Designing a minibinder against Crocinitomicaceae dihydrofolate reductase

The target was dihydrofolate reductase from Crocinitomicaceae: MRVSIIVAVAKNGVIGRKNNLVWRLRDDMKFFSDTTRGHTVITGRKNYESIPEKYRPLPNRSNIVVTRNTDFVAPGSHVVHSLAAAMEYAADIGTAEAFIIGGGEIYRQALERLNVERVLLTHVNAEPEGDTFFELDSVATGWHRTSLGEFRADDRNEHGFEIVEYSRVDS

The starting binder was: GNLFLAQVALWDKLVKDDPDAYAEFERRGFTEDEILDEIEKAIKELGLEELKEEVMAIARRRLEERAQ

Structure prediction before any mutation:
């Protein structure tokens, strides 16, 4: 089972503000959808709850919600109480690839505790205010870097961005 | 991001082959025109106007297929 992070990050490390994204990038939305479809996604509870209820779970993929709240219910999703339990369940259902999709705490735990084999990182050319961050230094060294595309700001994308695959060479 | 993941959800429901995509509307007795109006409203709500033509064309095709 391959474990991947997928995330969009501003130049200043911001990924969100008040449990919302801080930009609108249509081509990044399409990339996320196409990349994660048919696979497993792993999310923290707050990130899951930031989705309006009528759009939960994300369709056409297995949804795993990580929370310490033992009473939490997520109809159509699988609730676990640790990232290790999420990995076990993903393996048990025959997952070929599991995507860590946030929020900030779950990204941090994945980088510290899991063997993350790739990071699909959208580098957004913006410096917005925010309260949730991704540690960009975590991909500064020790990763092979492959550009998957560059996009200019336009009617569909508020900012320019580059989608980059960071993959481990020696694991 | 709640708006981003809502956009992913809408895109996958309407553009990808999701067998449950229209079931709620059908259970509530919506006509095809009412379903198309609701889809257009969701496109505006989620800021997907750039994809409107593509999404609406797919939705019309799916509704025609289900009516047969």

Nothing was measured at the bench; every structure and every change in binding below was computed.

1. F4→Y and A9→L left the design a much weaker predicted binder than the starting sequence, which served as the first reference. In the binder's first helix, F4 had rested against the target's hydrophobic L21, M29 and F32, and A9 against target Y55 and P59. The mutant could not be placed reliably on the target. A hydroxyl in a greasy patch or extra bulk in a tight spot could each have been responsible.

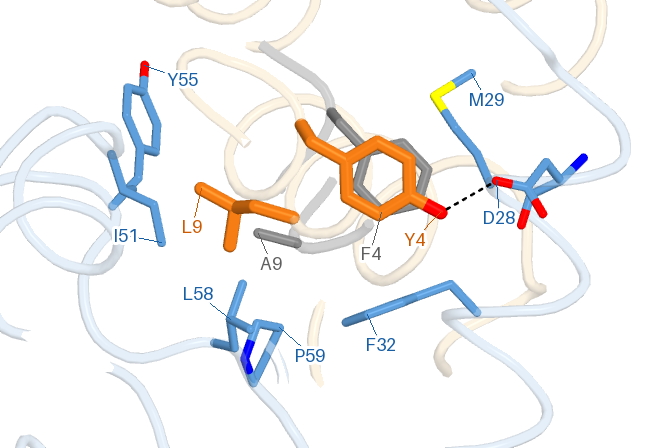
F4→Y and A9→L near target M29, F32, Y55 and P59, with old side chains in gray, new ones in orange and target residues in blue. Here and below, any dashes link polar atoms that lie close in one sampled model; a bond that most other predictions lack is treated as absent in the text.

2. The mutant with D12→Y and L48→Q was predicted to bind far less strongly. Binder D12 had formed salt bridges with target R37 and R61 and hydrogen bonds with S33 and N60, while L48, in a binder loop, had no lasting contact. No dependable binding position emerged, but removing a negative charge from beside two arginines seemed the likelier cause.

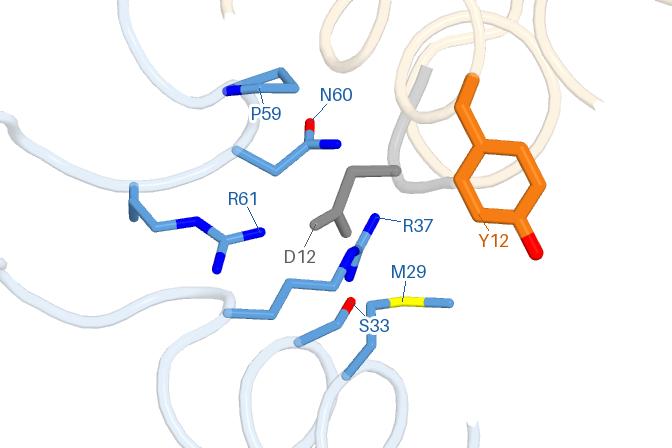
D12→Y, overlaid on the reference pose, near target S33, R37, N60 and R61.

3. According to the model, N2→S with F4→M lowered affinity. Binder N2, just ahead of the first helix, had touched target S50, and F4 had occupied the hydrophobic patch. The new contacts were uncertain. Serine may have been too short, or flexible methionine a poor substitute for a flat aromatic ring.

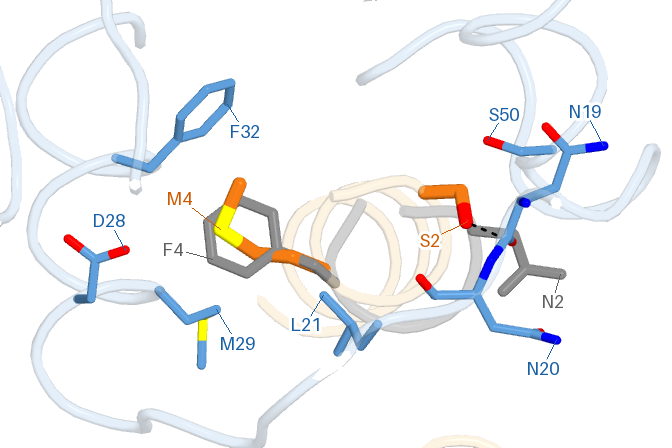
N2→S and F4→M near target L21, M29, F32 and S50.

4. Given F4→L and Q7→L, the binder was expected to bind much worse. Binder Q7 had only grazed target M29, so it had less to lose than F4. Leucine kept position 4 hydrophobic, yet the mutant found no convincing fit, hinting that the shape of the ring mattered as well as its greasiness.

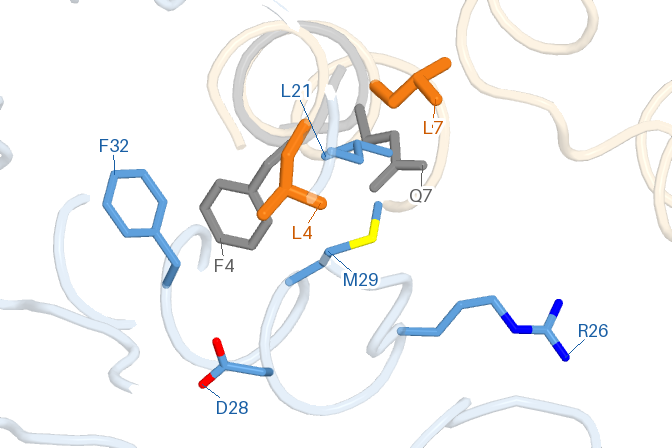
F4→L and Q7→L near target L21, R26, M29 and F32.

5. With F4→Q and L48→K in place, predicted binding was far weaker than for the reference, and the arrangement of the complex was unclear. Glutamine offered a polar amide to target L21, M29 and F32, probably a poor match, while lysine added charge to a binder loop position with no stable contact. Every mutant lacking F4 had fared badly, though always with a second replacement alongside.

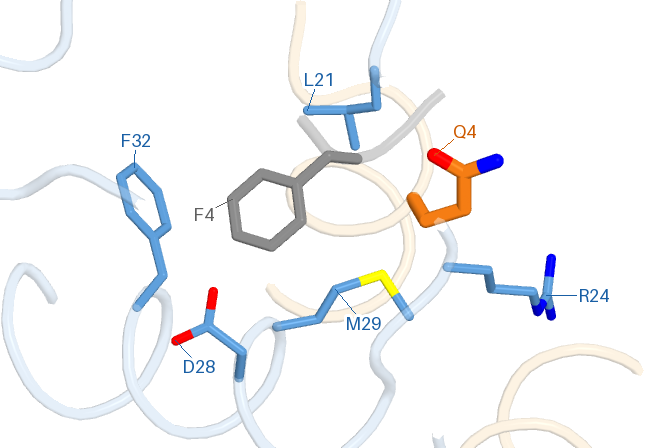
F4→Q near target L21, D28, M29 and F32.

6. L10→I and E45→Q made for a weaker binder in the model. E45, in the binder's third helix, had formed a salt bridge with target K54, which neutral glutamine cannot do. Binder L10 had no consistent contact, but beta-branched isoleucine suits a helix less well. Without a trustworthy structure, either explanation remained possible.

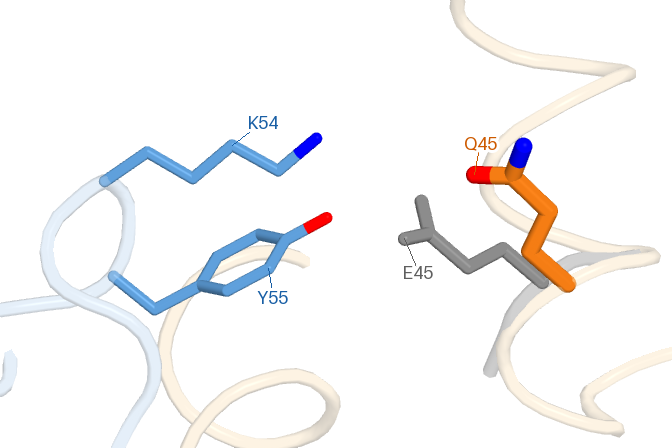
E45→Q, overlaid on the reference pose, near target K54 and Y55.

7. The mutant with W11→I and K52→P was predicted to bind far more strongly, and it became the reference. Binder W11 had leaned on target M29 and K30, whereas the smaller I11 touched only M29. In the fourth helix, binder K52 had made no lasting contact, but proline settled against target K54 and Y55. The binder shifted as a whole, bringing its Q7 onto target M29, its L10 onto Y55 and its D12 against N60. In exchange, binder D12 lost its hydrogen bond to target S33, and binder K16 let go of target D34 and R37. Less bulk at one site and a compact ring at the other may have allowed better seating, although neither replacement was tested alone.

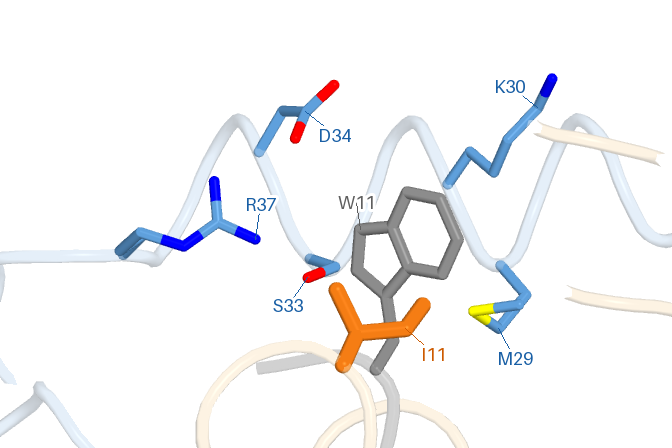
W11→I near target M29, K30 and S33.

8. By the model's estimate, G1→F with L51→S raised affinity, and both were carried into the new reference. Binder G1 had merely brushed target N20, S50 and P52. Phenylalanine lay against that proline and made a backbone hydrogen bond to target N20. Binder loop residue L51 had rested on target K54, while serine only skimmed K54 and Y55. Aromatic rings pair well with proline, so the gain plausibly came from the N-terminus, though the two effects were not separated.

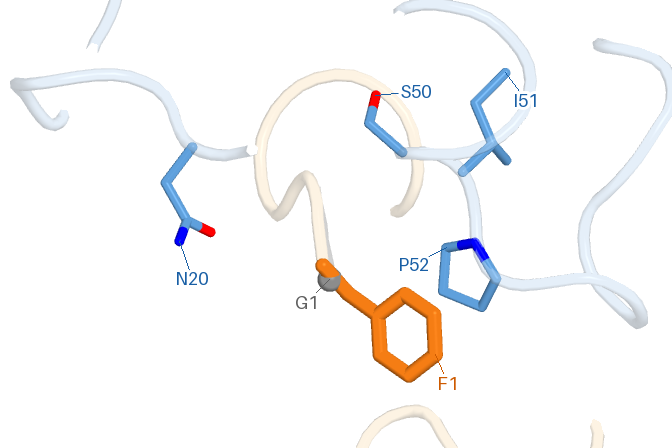
G1→F near target N20, S50 and P52.

9. With Q7→F and D12→T, the binder was expected to hold the target much less well. Binder F7 reached target R26 as well as M29, but neighboring V8 lost its own contact with M29. Binder T12 touched target P59 and N60 and hydrogen-bonded to R61, yet both of the aspartate's salt bridges were gone. Elsewhere, binder D33 traded bridges with target R26 and K30 for one with R156, and binder K44 approached the like-charged target R24. Poorer charge pairing probably contributed to the drop.

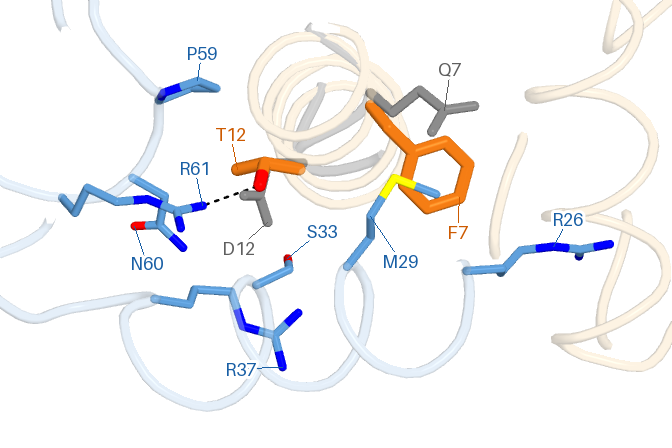
D12→T and Q7→F near target R26, M29, R37 and R61.

10. With V8→F and D12→E in place, computed binding fell far below that of the reference. Binder E12 kept the salt bridges to target R37 and R61 and added hydrogen bonds to S33 and N60. However, binder F8 touched only target M29 and S33, where valine had also reached F32, and binder N2 lost its hold on target S50. The larger side chains may have wedged the first helix out of position despite the preserved charge.

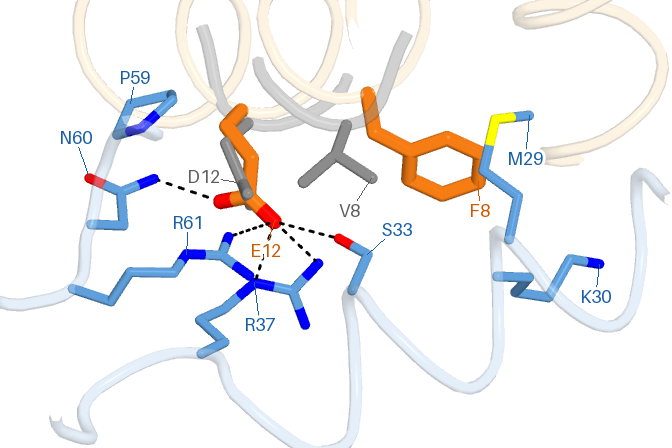
D12→E and V8→F near target M29, S33, R37 and R61.

11. Q7→F and V15→Q left the design a weaker predicted binder. Binder F7 again lay on target R26 and M29, and binder V8 again lost M29, suggesting that the ring crowded out its neighbor. Binder Q15 gained a hydrogen bond to target R37 where valine had made no regular contact. The decline was milder than in mutant 9, consistent with an extra cost there for losing D12.

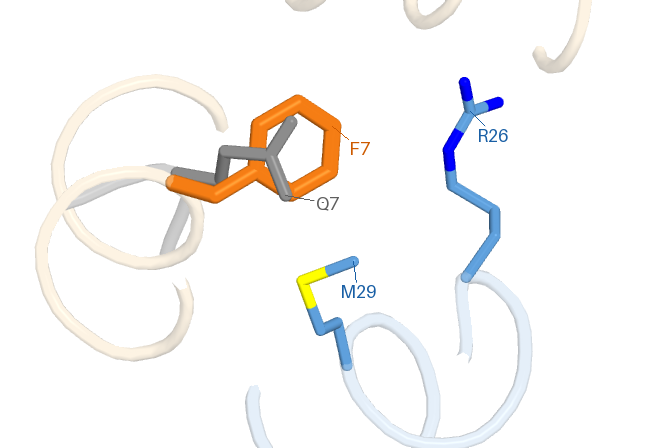
Q7→F near target R26 and M29.

12. The mutant carrying L5→T and P52→E was modelled as binding far less strongly, with no well-defined placement. Binder L5 had nestled among target F32, I51 and L58, and binder P52 against target K54 and Y55. Both replacements put polar groups where nonpolar ones had been, probably sacrificing hydrophobic contact.

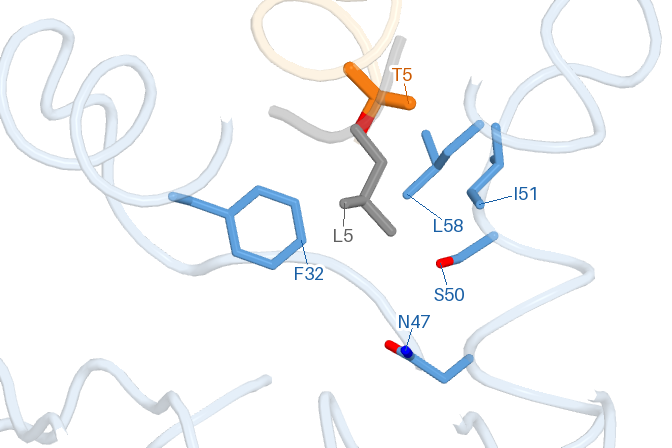
L5→T near target F32, I51 and L58.

13. In the model, E40→A with L48→R sharply reduced affinity. In this reference, binder E40 on the third helix formed salt bridges with target R24 and R26, and binder L48 lay against target P52 and Y55. Neither new residue kept a stable contact. Nearby charges also rearranged: binder D33 switched its bridge from target K30 to R156, binder D37 lost its bridge to R156, and binder E32 came close to the acidic target D34. The mutant appeared to have given up both a charged anchor and a hydrophobic one.

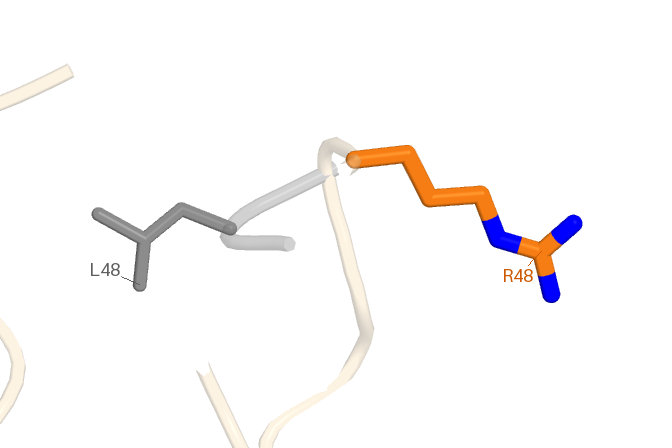
L48→R, with the old binder overlaid on the new pose and no target residue near enough to draw.

14. Given D12→T and P52→K, the binder was predicted to bind much worse, and its position on the target was unresolved. Threonine lacked the charge that had paired binder D12 with target R37 and R61. Lysine put a positive charge where the binder's proline had met target K54, possibly adding repulsion.

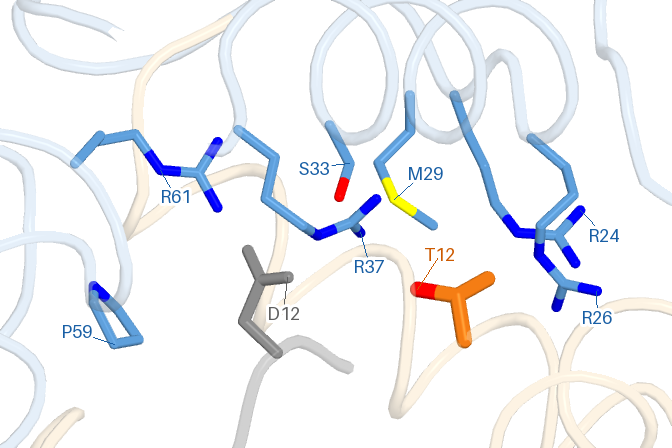
D12→T, overlaid on the reference pose, near target R37, P59 and R61.

15. With V8→S and P52→M in place, modelled binding was far weaker than for the reference. Binder S8 still touched target M29 and F32 and hydrogen-bonded to S33, while binder M52 kept target Y55 but lost K54. These modest changes did not fully explain so large a decline, though burying polar serine in place of valine may have been costly.

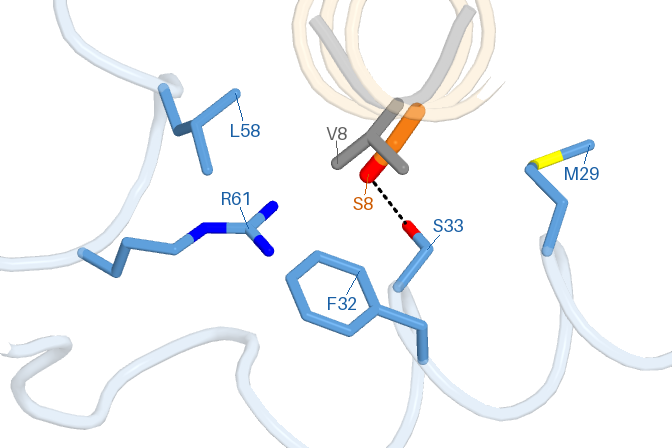
V8→S near target M29, F32 and S33.

16. I11→F and E49→L yielded a weaker binder, by prediction. Binder I11 by now only grazed target S33, and phenylalanine added just a glancing touch of R37. Binder loop residue E49 had made a backbone hydrogen bond to target K54, a residue that leucine hardly reached. Binder D12 regained its hydrogen bond to target S33, apparently too little to offset a loosened loop or renewed bulk at position 11.

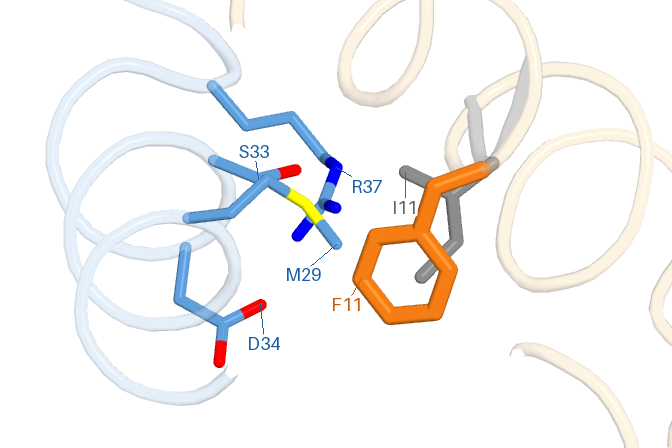
I11→F near target M29, S33 and R37.

17. The mutant with A9→N and L36→Y was expected to bind less strongly. Binder N9 kept alanine's contacts with target Y55 and P59 and added a hydrogen bond to the Y55 backbone. On the third helix, binder Y36 touched target R26, M29 and K30, as leucine had, and binder D12 gained contacts with target S33 and R37. The contacts did not explain the loss; the larger, more polar side chains may have been harder to bury.

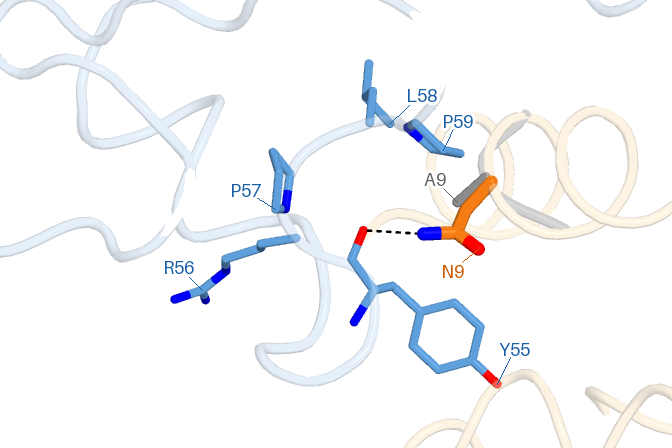
A9→N near target Y55 and P59.

18. According to the model, A9→K with E40→V greatly lowered affinity, and no reliable complex emerged. Lysine was probably too large for alanine's place against target Y55 and P59, in keeping with the mutants that had put leucine or asparagine there. Valine also could not replace the salt bridges from binder E40 to target R24 and R26.

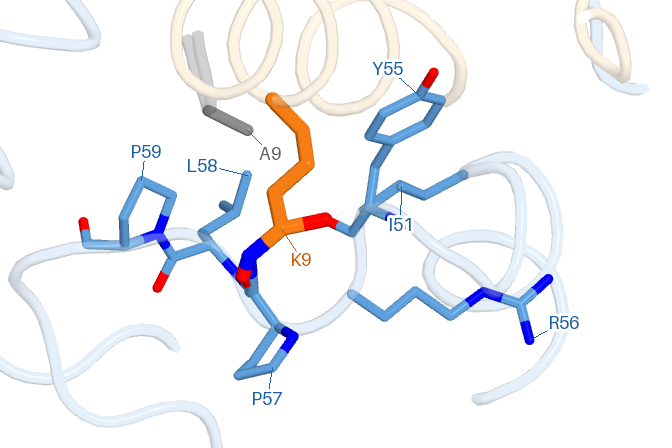
A9→K near target Y55, L58 and P59.

The best design overall was mutant 8, which carried G1→F, W11→I, L51→S and K52→P and was predicted to bind far better than the start. Its sequence was: FNLFLAQVALIDKLVKDDPDAYAEFERRGFTEDEILDEIEKAIKELGLEESPEEVMAIARRRLEERAQ

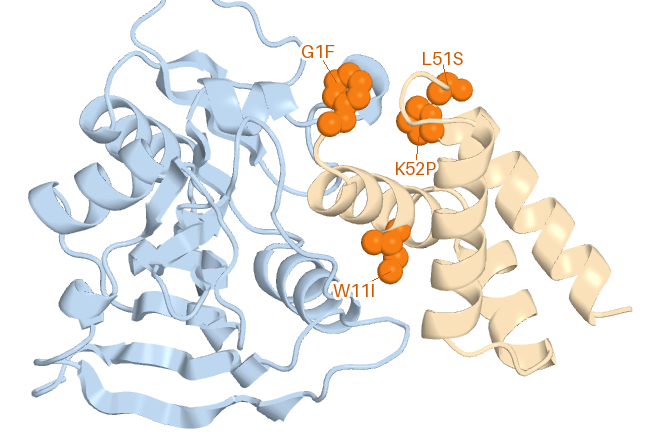
The final complex, with the target in pale blue, the binder in pale orange and the side chains that differ from the start as orange spheres.

Because replacements came in pairs, the preferences of single positions were inferred. The predictions favored a first helix with a closely fitted nonpolar face: binder F4 against target L21, M29 and F32, binder L5 against target F32, I51 and L58, a compact V8 beside them, and a small A9 against target Y55 and P59. They also favored covering target P52 with binder F1 and L48, and target Y55 with binder L10, L48 and P52, while binder N2 hydrogen-bonded to target S50.

Around that core, the predictions favored acidic side chains facing the target's basic ones: binder D12 for target R37 and R61, and binder E32, D33, D37 and E40 for the surface formed by target R24, R26, K30 and R156. They disfavored designs that neutralized binder D12 or E40, made the nonpolar face polar, replaced the proline at binder position 52, or added bulk at binder positions 7, 8, 9 or 11, even when new hydrogen bonds came with the change.